# Fitting a minibinder to the tryptophans and charges of a DUF4287 protein

Exposed tryptophans offer a binder something greasy to grip, while lysines and arginines resist being buried without a polar partner. The site on our target, a DUF4287 domain-containing protein from Devosia, has both, so a binder must cover an aromatic patch on the helices while accommodating the charged loops and strands nearby.

The target sequence: MPTKPFATDKYEEPTGRDWAAWLKFAEQEKLANLSHAEIAERFGKAGVSGWWAQNLTVAFEQHIGRRLPGQVGDSFRTQVNRTVPGGREAVAARWAEAHAGTRKIGGVAIDGPATTSDTPKRSYWRITLADGSKVQVAFEPRPGDKTMVNATIDRLGSAEAIEIAKAVWKELLGKL

The starting design, a 69-residue minibinder: DDDDDDEDLWWIHPGMDREELKQLEAKIIRRGDRAEARMEKADSARAARLFKRMSDLAQRLLEVRQLLQ

Predicted structure:
Amino acid sequence: MPTKPFATDKYEEPTGRDWAAWLKFAEQEKLANLSHAEIAERFGKAGVSGWWAQNLTVAFEQHIGRRLPGQVGDSFRTQVNRTVPGGREAVAARWAEAHAGTRKIGGVAIDGPATTSDTPKRSYWRITLADGSKVQVAFEPRPGDKTMVNATIDRLGSAEAIEIAKAVWKELLGKL
Amino acid sequence: DDDDDDEDLWWIHPGMDREELKQLEAKIIRRGDRAEARMEKADSARAARLFKRMSDLAQRLLEVRQLLQ
Repeated sequence: MPTKPFATDKYEEPTGRDWAAWLKFAEQEKLANLSHAEIAERFGKAGVSGWWAQNLTVAFEQHIGRRLPGQVGDSFRTQVNRTVPGGREAVAARWAEAHAGTRKIGGVAIDGPATTSDTPKRSYWRITLADGSKVQVAFEPRPGDKTMVNATIDRLGSAEAIEIAKAVWKELLGKL
Repeated sequence: DDDDDDEDLWWIHPGMDREELKQLEAKIIRRGDRAEARMEKADSARAARLFKRMSDLAQRLLEVRQLLQ
């Protein structure tokens, strides 16, 4: 399946050309042979602002397969989720209480205490792990006195770490 | 001094509706614009960090826009 045209069609207003035209430019200039920074520079020399040059660069890298699923810069991100019975505050409290004494997750030490915050829509629980990865657990209310719990794991060091993290966090969410 | 804390930008929740995604899209664009403005005044070390931040924001924007389709 080709990429969805709607997402890539939003370049004309901020950059002066649509995606098809930028892709032609990128092929003519052989941008696939260049680094991320060099590609962004070439879009900049063609009249695109630095911010939108980054947008075109990321889109081009994804188009040519240079960005892996879950890749964000030099690191990787993944998510797992589970919907459980209970209101968001009760579920968030149950999670925080279950992990108050936890020192390791997936064999990696937790670096410092968890932090929490609340917004009108969600409650959050956040940690940093000793390997530098970061985890945010979000608690969002759902109809029928349920809560959707999402764990997002970021700054993973490799693509293989994604499947390991998914397995670890799926098990943890399963114990709610 | 920076109100551009990106922790809320790393998270796309399965429960986000179209209006939440549109608000996230606008927030990412605003933060990209601000990072660019700050980069123009930055020394080389700060410019490199802002360049990387703009790359990360751009990846996030692409992801959000794909979900909005």

Every structure and outcome here is computed, and none is measured. Each candidate makes one or two substitutions in the incumbent, the best design so far, and is compared with it.

## The third helix and its neighbours

We begin with R60Y. The binder's R60 lies on its third helix, close to the like charge of target R77. The substitution is predicted to improve binding, and this candidate becomes the incumbent. Y60 packs against target V72, so the gain probably comes from trading repulsion for a nonpolar contact.

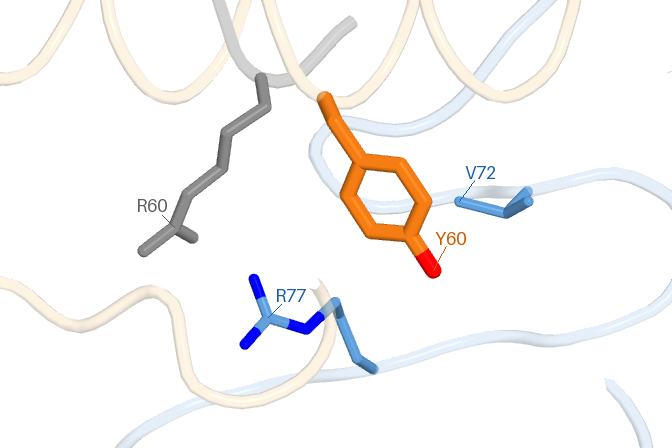
R60Y beside target V72 and R77, with the old side chain in gray, the new one in orange and target residues in blue. Each close-up shows one of several predicted models, with close polar atoms joined by dashes; the discussion ignores those that don't recur across predictions.

The next candidate pairs E36K with E63Q. On the binder's second helix, E36 rests against target G50 and W51 and hydrogen-bonds to their backbone. On the third, E63 forms a salt bridge with target R77 and a hydrogen bond to the backbone of G70. Predicted binding is sharply reduced. K36 lies against target S49 and W51, and Q63 against G70, but those polar bonds are gone. Either carboxylate may matter, and the pair cannot tell us which.

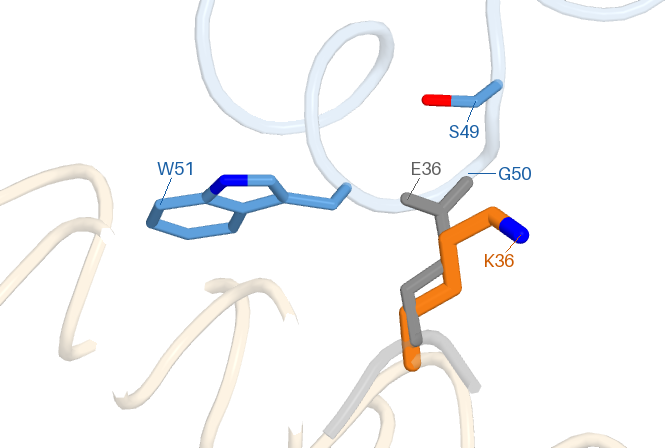
E36K with target S49, G50 and W51.

R65Y changes an arginine near the end of the third helix that presses against another positive residue, target K10. Predicted binding is improved, and the incumbent now carries both tyrosines. Y65 nestles against target F6, K10 and Y11. Its ring plausibly suits both the aromatic neighbours and the lysine's hydrocarbon stem, without the repulsion.

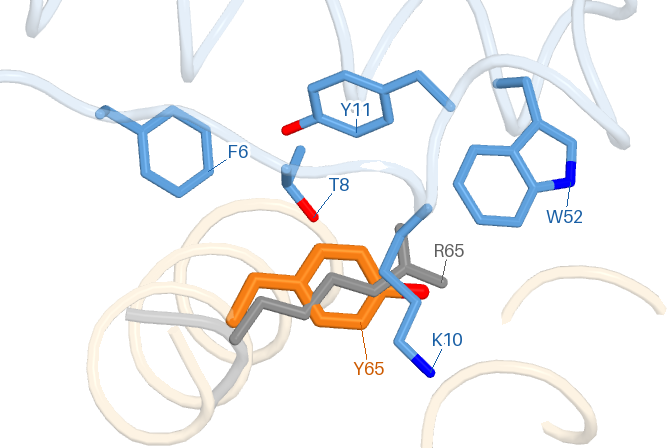
R65Y among target F6, T8, K10, Y11 and W52.

## Charges around the rim

E20Q neutralizes a second-helix glutamate that pairs with target R122. It is predicted to impair binding and is dropped. Q20 only grazes target K121 and R122. Because glutamine is nearly the same shape, the lost charge is the likely cause.

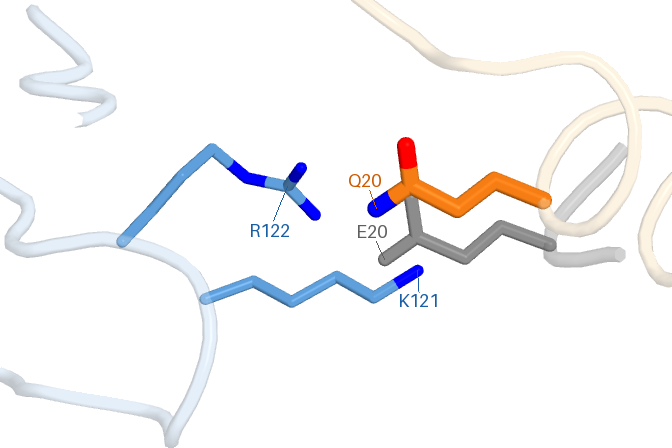
E20Q next to target K121 and R122.

Y65H and L68E arrive together. The binder's Y65 sits against target F6, K10 and Y11, while L68 just brushes K10. Predicted binding is reduced. E68 gains a salt bridge with K10, but H65 keeps only the lysine contact. The new ion pair may not repay the lost aromatic packing, though neither substitution is tested alone.

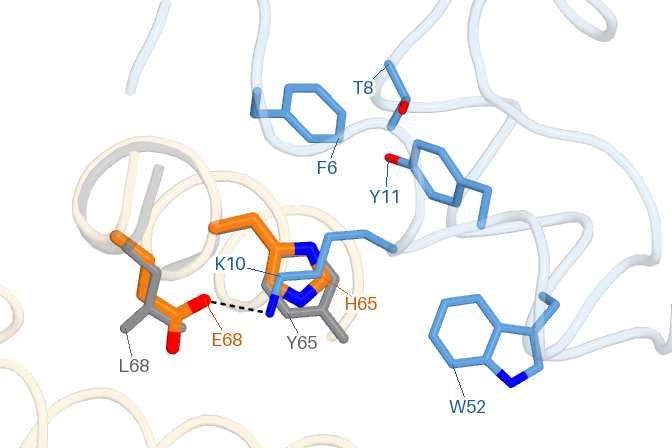
Y65H and L68E near target F6, T8, K10, Y11 and W52.

## Around the tryptophan patch

L57T alters a third-helix leucine that leans on target W51. The change is predicted to impair binding. T57 still touches the ring, but a shorter, more polar side chain probably covers it less well. Farther away, binder E7 loses its salt bridge with target R155.

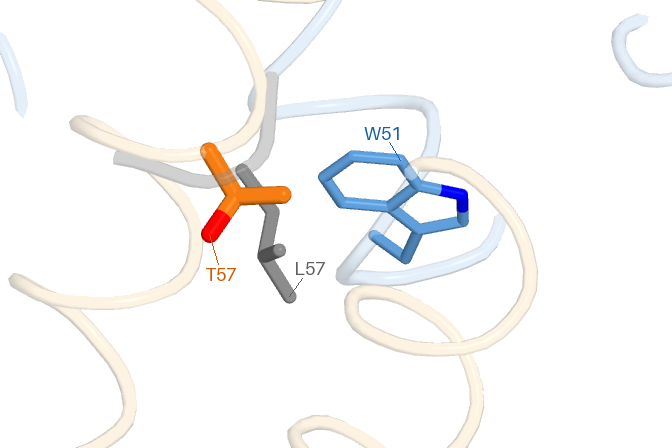
L57T against target W51.

Next come G15A and S55D. In the binder's first connecting loop, G15 makes a backbone hydrogen bond to target R122. On the third helix, S55 lightly touches target H36, Q54, V58 and R67. Predicted binding is reduced, so neither is kept. D55 packs against H36 and pairs with R67, while A15 loses the hydrogen bond. The loop may need glycine's flexibility, or the aspartate may be costly to bury.

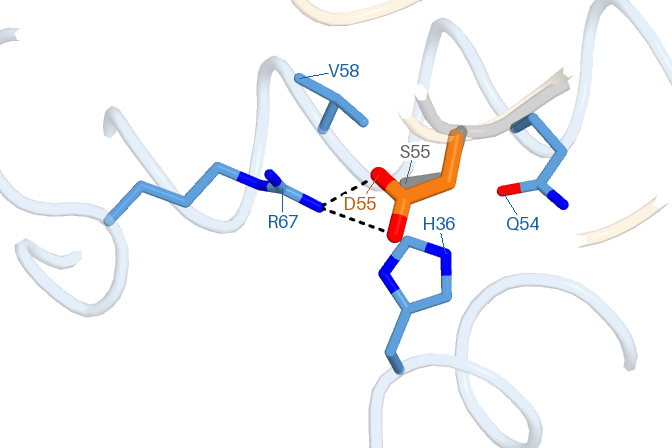
S55D with target H36, Q54, V58 and R67.

G32Y puts an aromatic ring on the second helix, where the binder's glycine makes only glancing contact with target W51. This is predicted to impair binding severely. The complex has no reliable modelled arrangement, so there are no new contacts to read. One possibility is that the tyrosine takes space needed for the helix to approach W51.

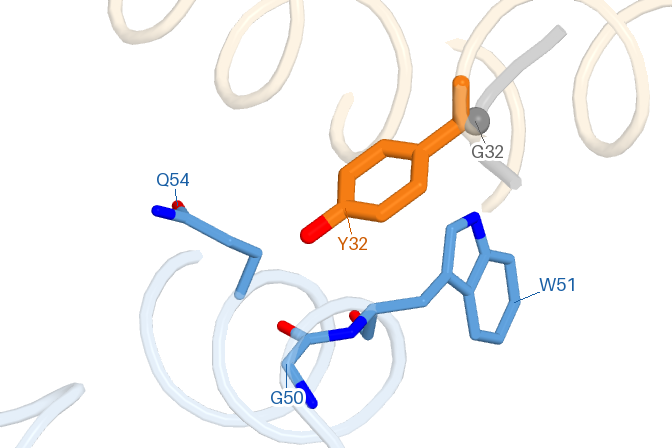
G32Y near target G50, W51 and Q54.

## The edges of the interface

E19H replaces a binder glutamate that forms a salt bridge with target K121. Predicted binding is reduced. H19 finds no lasting contact with the target, which suggests that a mostly neutral ring cannot stand in for an acid beside this lysine.

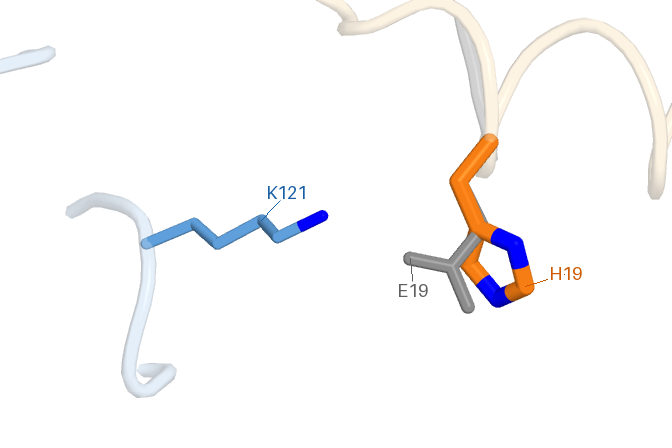
E19H and target K121.

With L68I, the binder leucine that skims target K10 becomes its isomer. The swap is predicted to impair binding. I68 is just as peripheral, brushing target A7 and K10, and several contacts shift along the third helix. Isoleucine is somewhat less comfortable in helices, but the contacts offer no clear explanation.

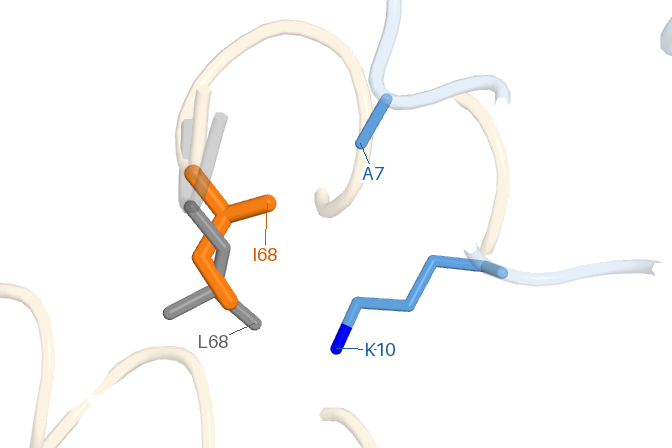
L68I beside target A7 and K10.

## The helical face and the sheet

A58V enlarges an alanine in the middle of the third helix, tucked against target Q54, N55 and V58. Predicted binding is greatly reduced. The binder's new valine keeps those neighbours and also meets target W51, while binder L61 loses touch with target W52. The branched side chain probably wedges the surfaces apart.

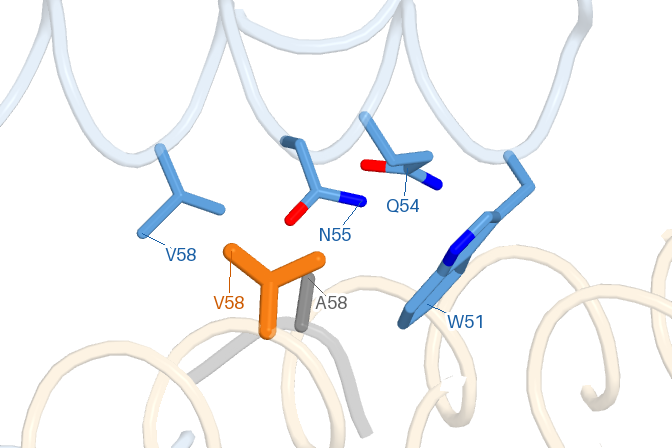
A58V among target W51, Q54, N55 and V58.

On the binder's first helix, W11L shrinks a tryptophan that lies across R126 and Q136 of the target's sheet, with a backbone hydrogen bond to Q136. Predicted binding is essentially unchanged, and the incumbent stays. L11 preserves these contacts, so the large ring appears dispensable.

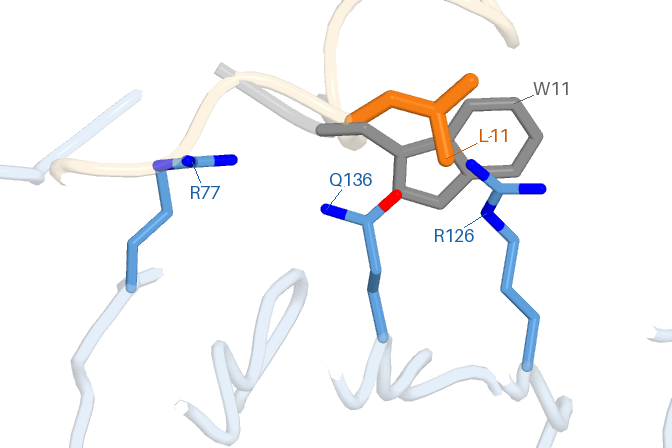
W11L with target R77, R126 and Q136.

A58M offers a long, flexible side chain in place of the binder alanine facing target Q54, N55 and V58. It is predicted to impair binding heavily, and no dependable pose emerges. Taken with the valine result, this points to a space too tight for added bulk, branched or not.

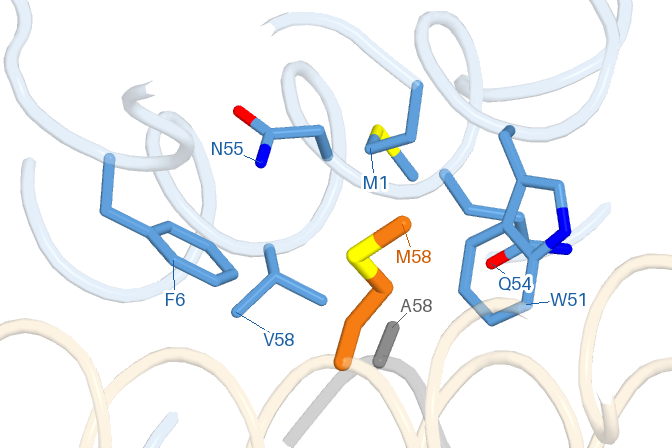
A58M amid target M1, F6, W51, Q54, N55 and V58.

## The strands and the neighbouring loop

W10M is combined with Q59S. The binder's W10 spreads over target K134, V135, Q136, T152 and D154, and its backbone hydrogen-bonds to R77. Binder Q59 hydrogen-bonds to target R67 and touches G70, Q71 and V72. Predicted binding is improved, and both substitutions enter the incumbent. M10 rests on target K134, D154 and R155, while binder W11 picks up K134 and V135. S59 retains the R67 bond and the V72 contact. Smaller side chains may let the surfaces settle together, but neither can be credited alone.

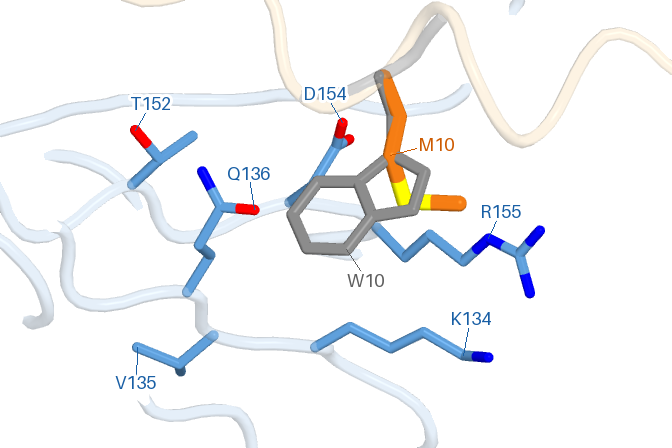
W10M over target K134, V135, Q136, T152, D154 and R155.

G32I and D56I introduce isoleucines at the binder glycine that grazes target W51 and the binder aspartate that touches target V72. Predicted binding is drastically reduced. I56 reaches target V72 and G73, while I32 makes no consistent target contact. The G32Y result casts suspicion on enlarging the glycine, although D56I may contribute.

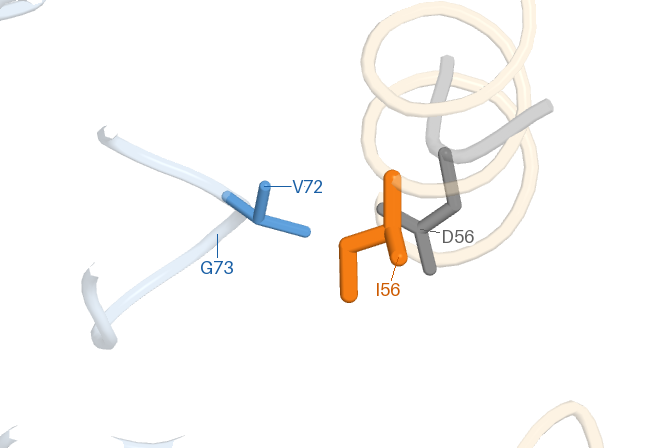
D56I alongside target V72 and G73.

## What this target wants

The best design carries W10M, Q59S, R60Y and R65Y. Its predicted binding is much improved over the start, and its interface is modelled with confidence.

Its sequence: DDDDDDEDLMWIHPGMDREELKQLEAKIIRRGDRAEARMEKADSARAARLFKRMSDLASYLLEVYQLLQ

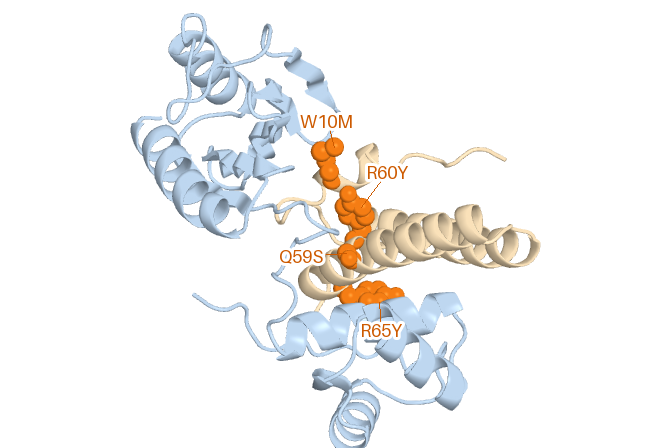
The final complex, with the target in pale blue, the binder in pale orange and the side chains that differ from the start as orange spheres.

The predictions favor a close-fitting nonpolar core. Binder I28, I29, M54, L57 and L61 cover target W51 and W52, flanked by binder F51 and L62, though of these only L57 is tested. Within that core they favor staying small, with alanine at binder position 58 and glycine at 32.

Around it, they favor tyrosine over arginine at binder position 60, against target V72, and at 65, against target F6, K10 and Y11. Glutamates are preferred at binder positions 19 and 20, facing target K121 and R122. Binder E36 and E63 are worth keeping on the evidence of their joint replacement. On the sheet, tryptophan seems optional: leucine serves about equally at binder position 11, and methionine at 10 is favored in combination with serine at 59.

The things to avoid are extra bulk in the core, a shorter polar residue at binder position 57, and positive charges beside the target's own. A new salt bridge is no guarantee either, since the candidates with D55 and E68 each gain one and still have reduced predicted binding.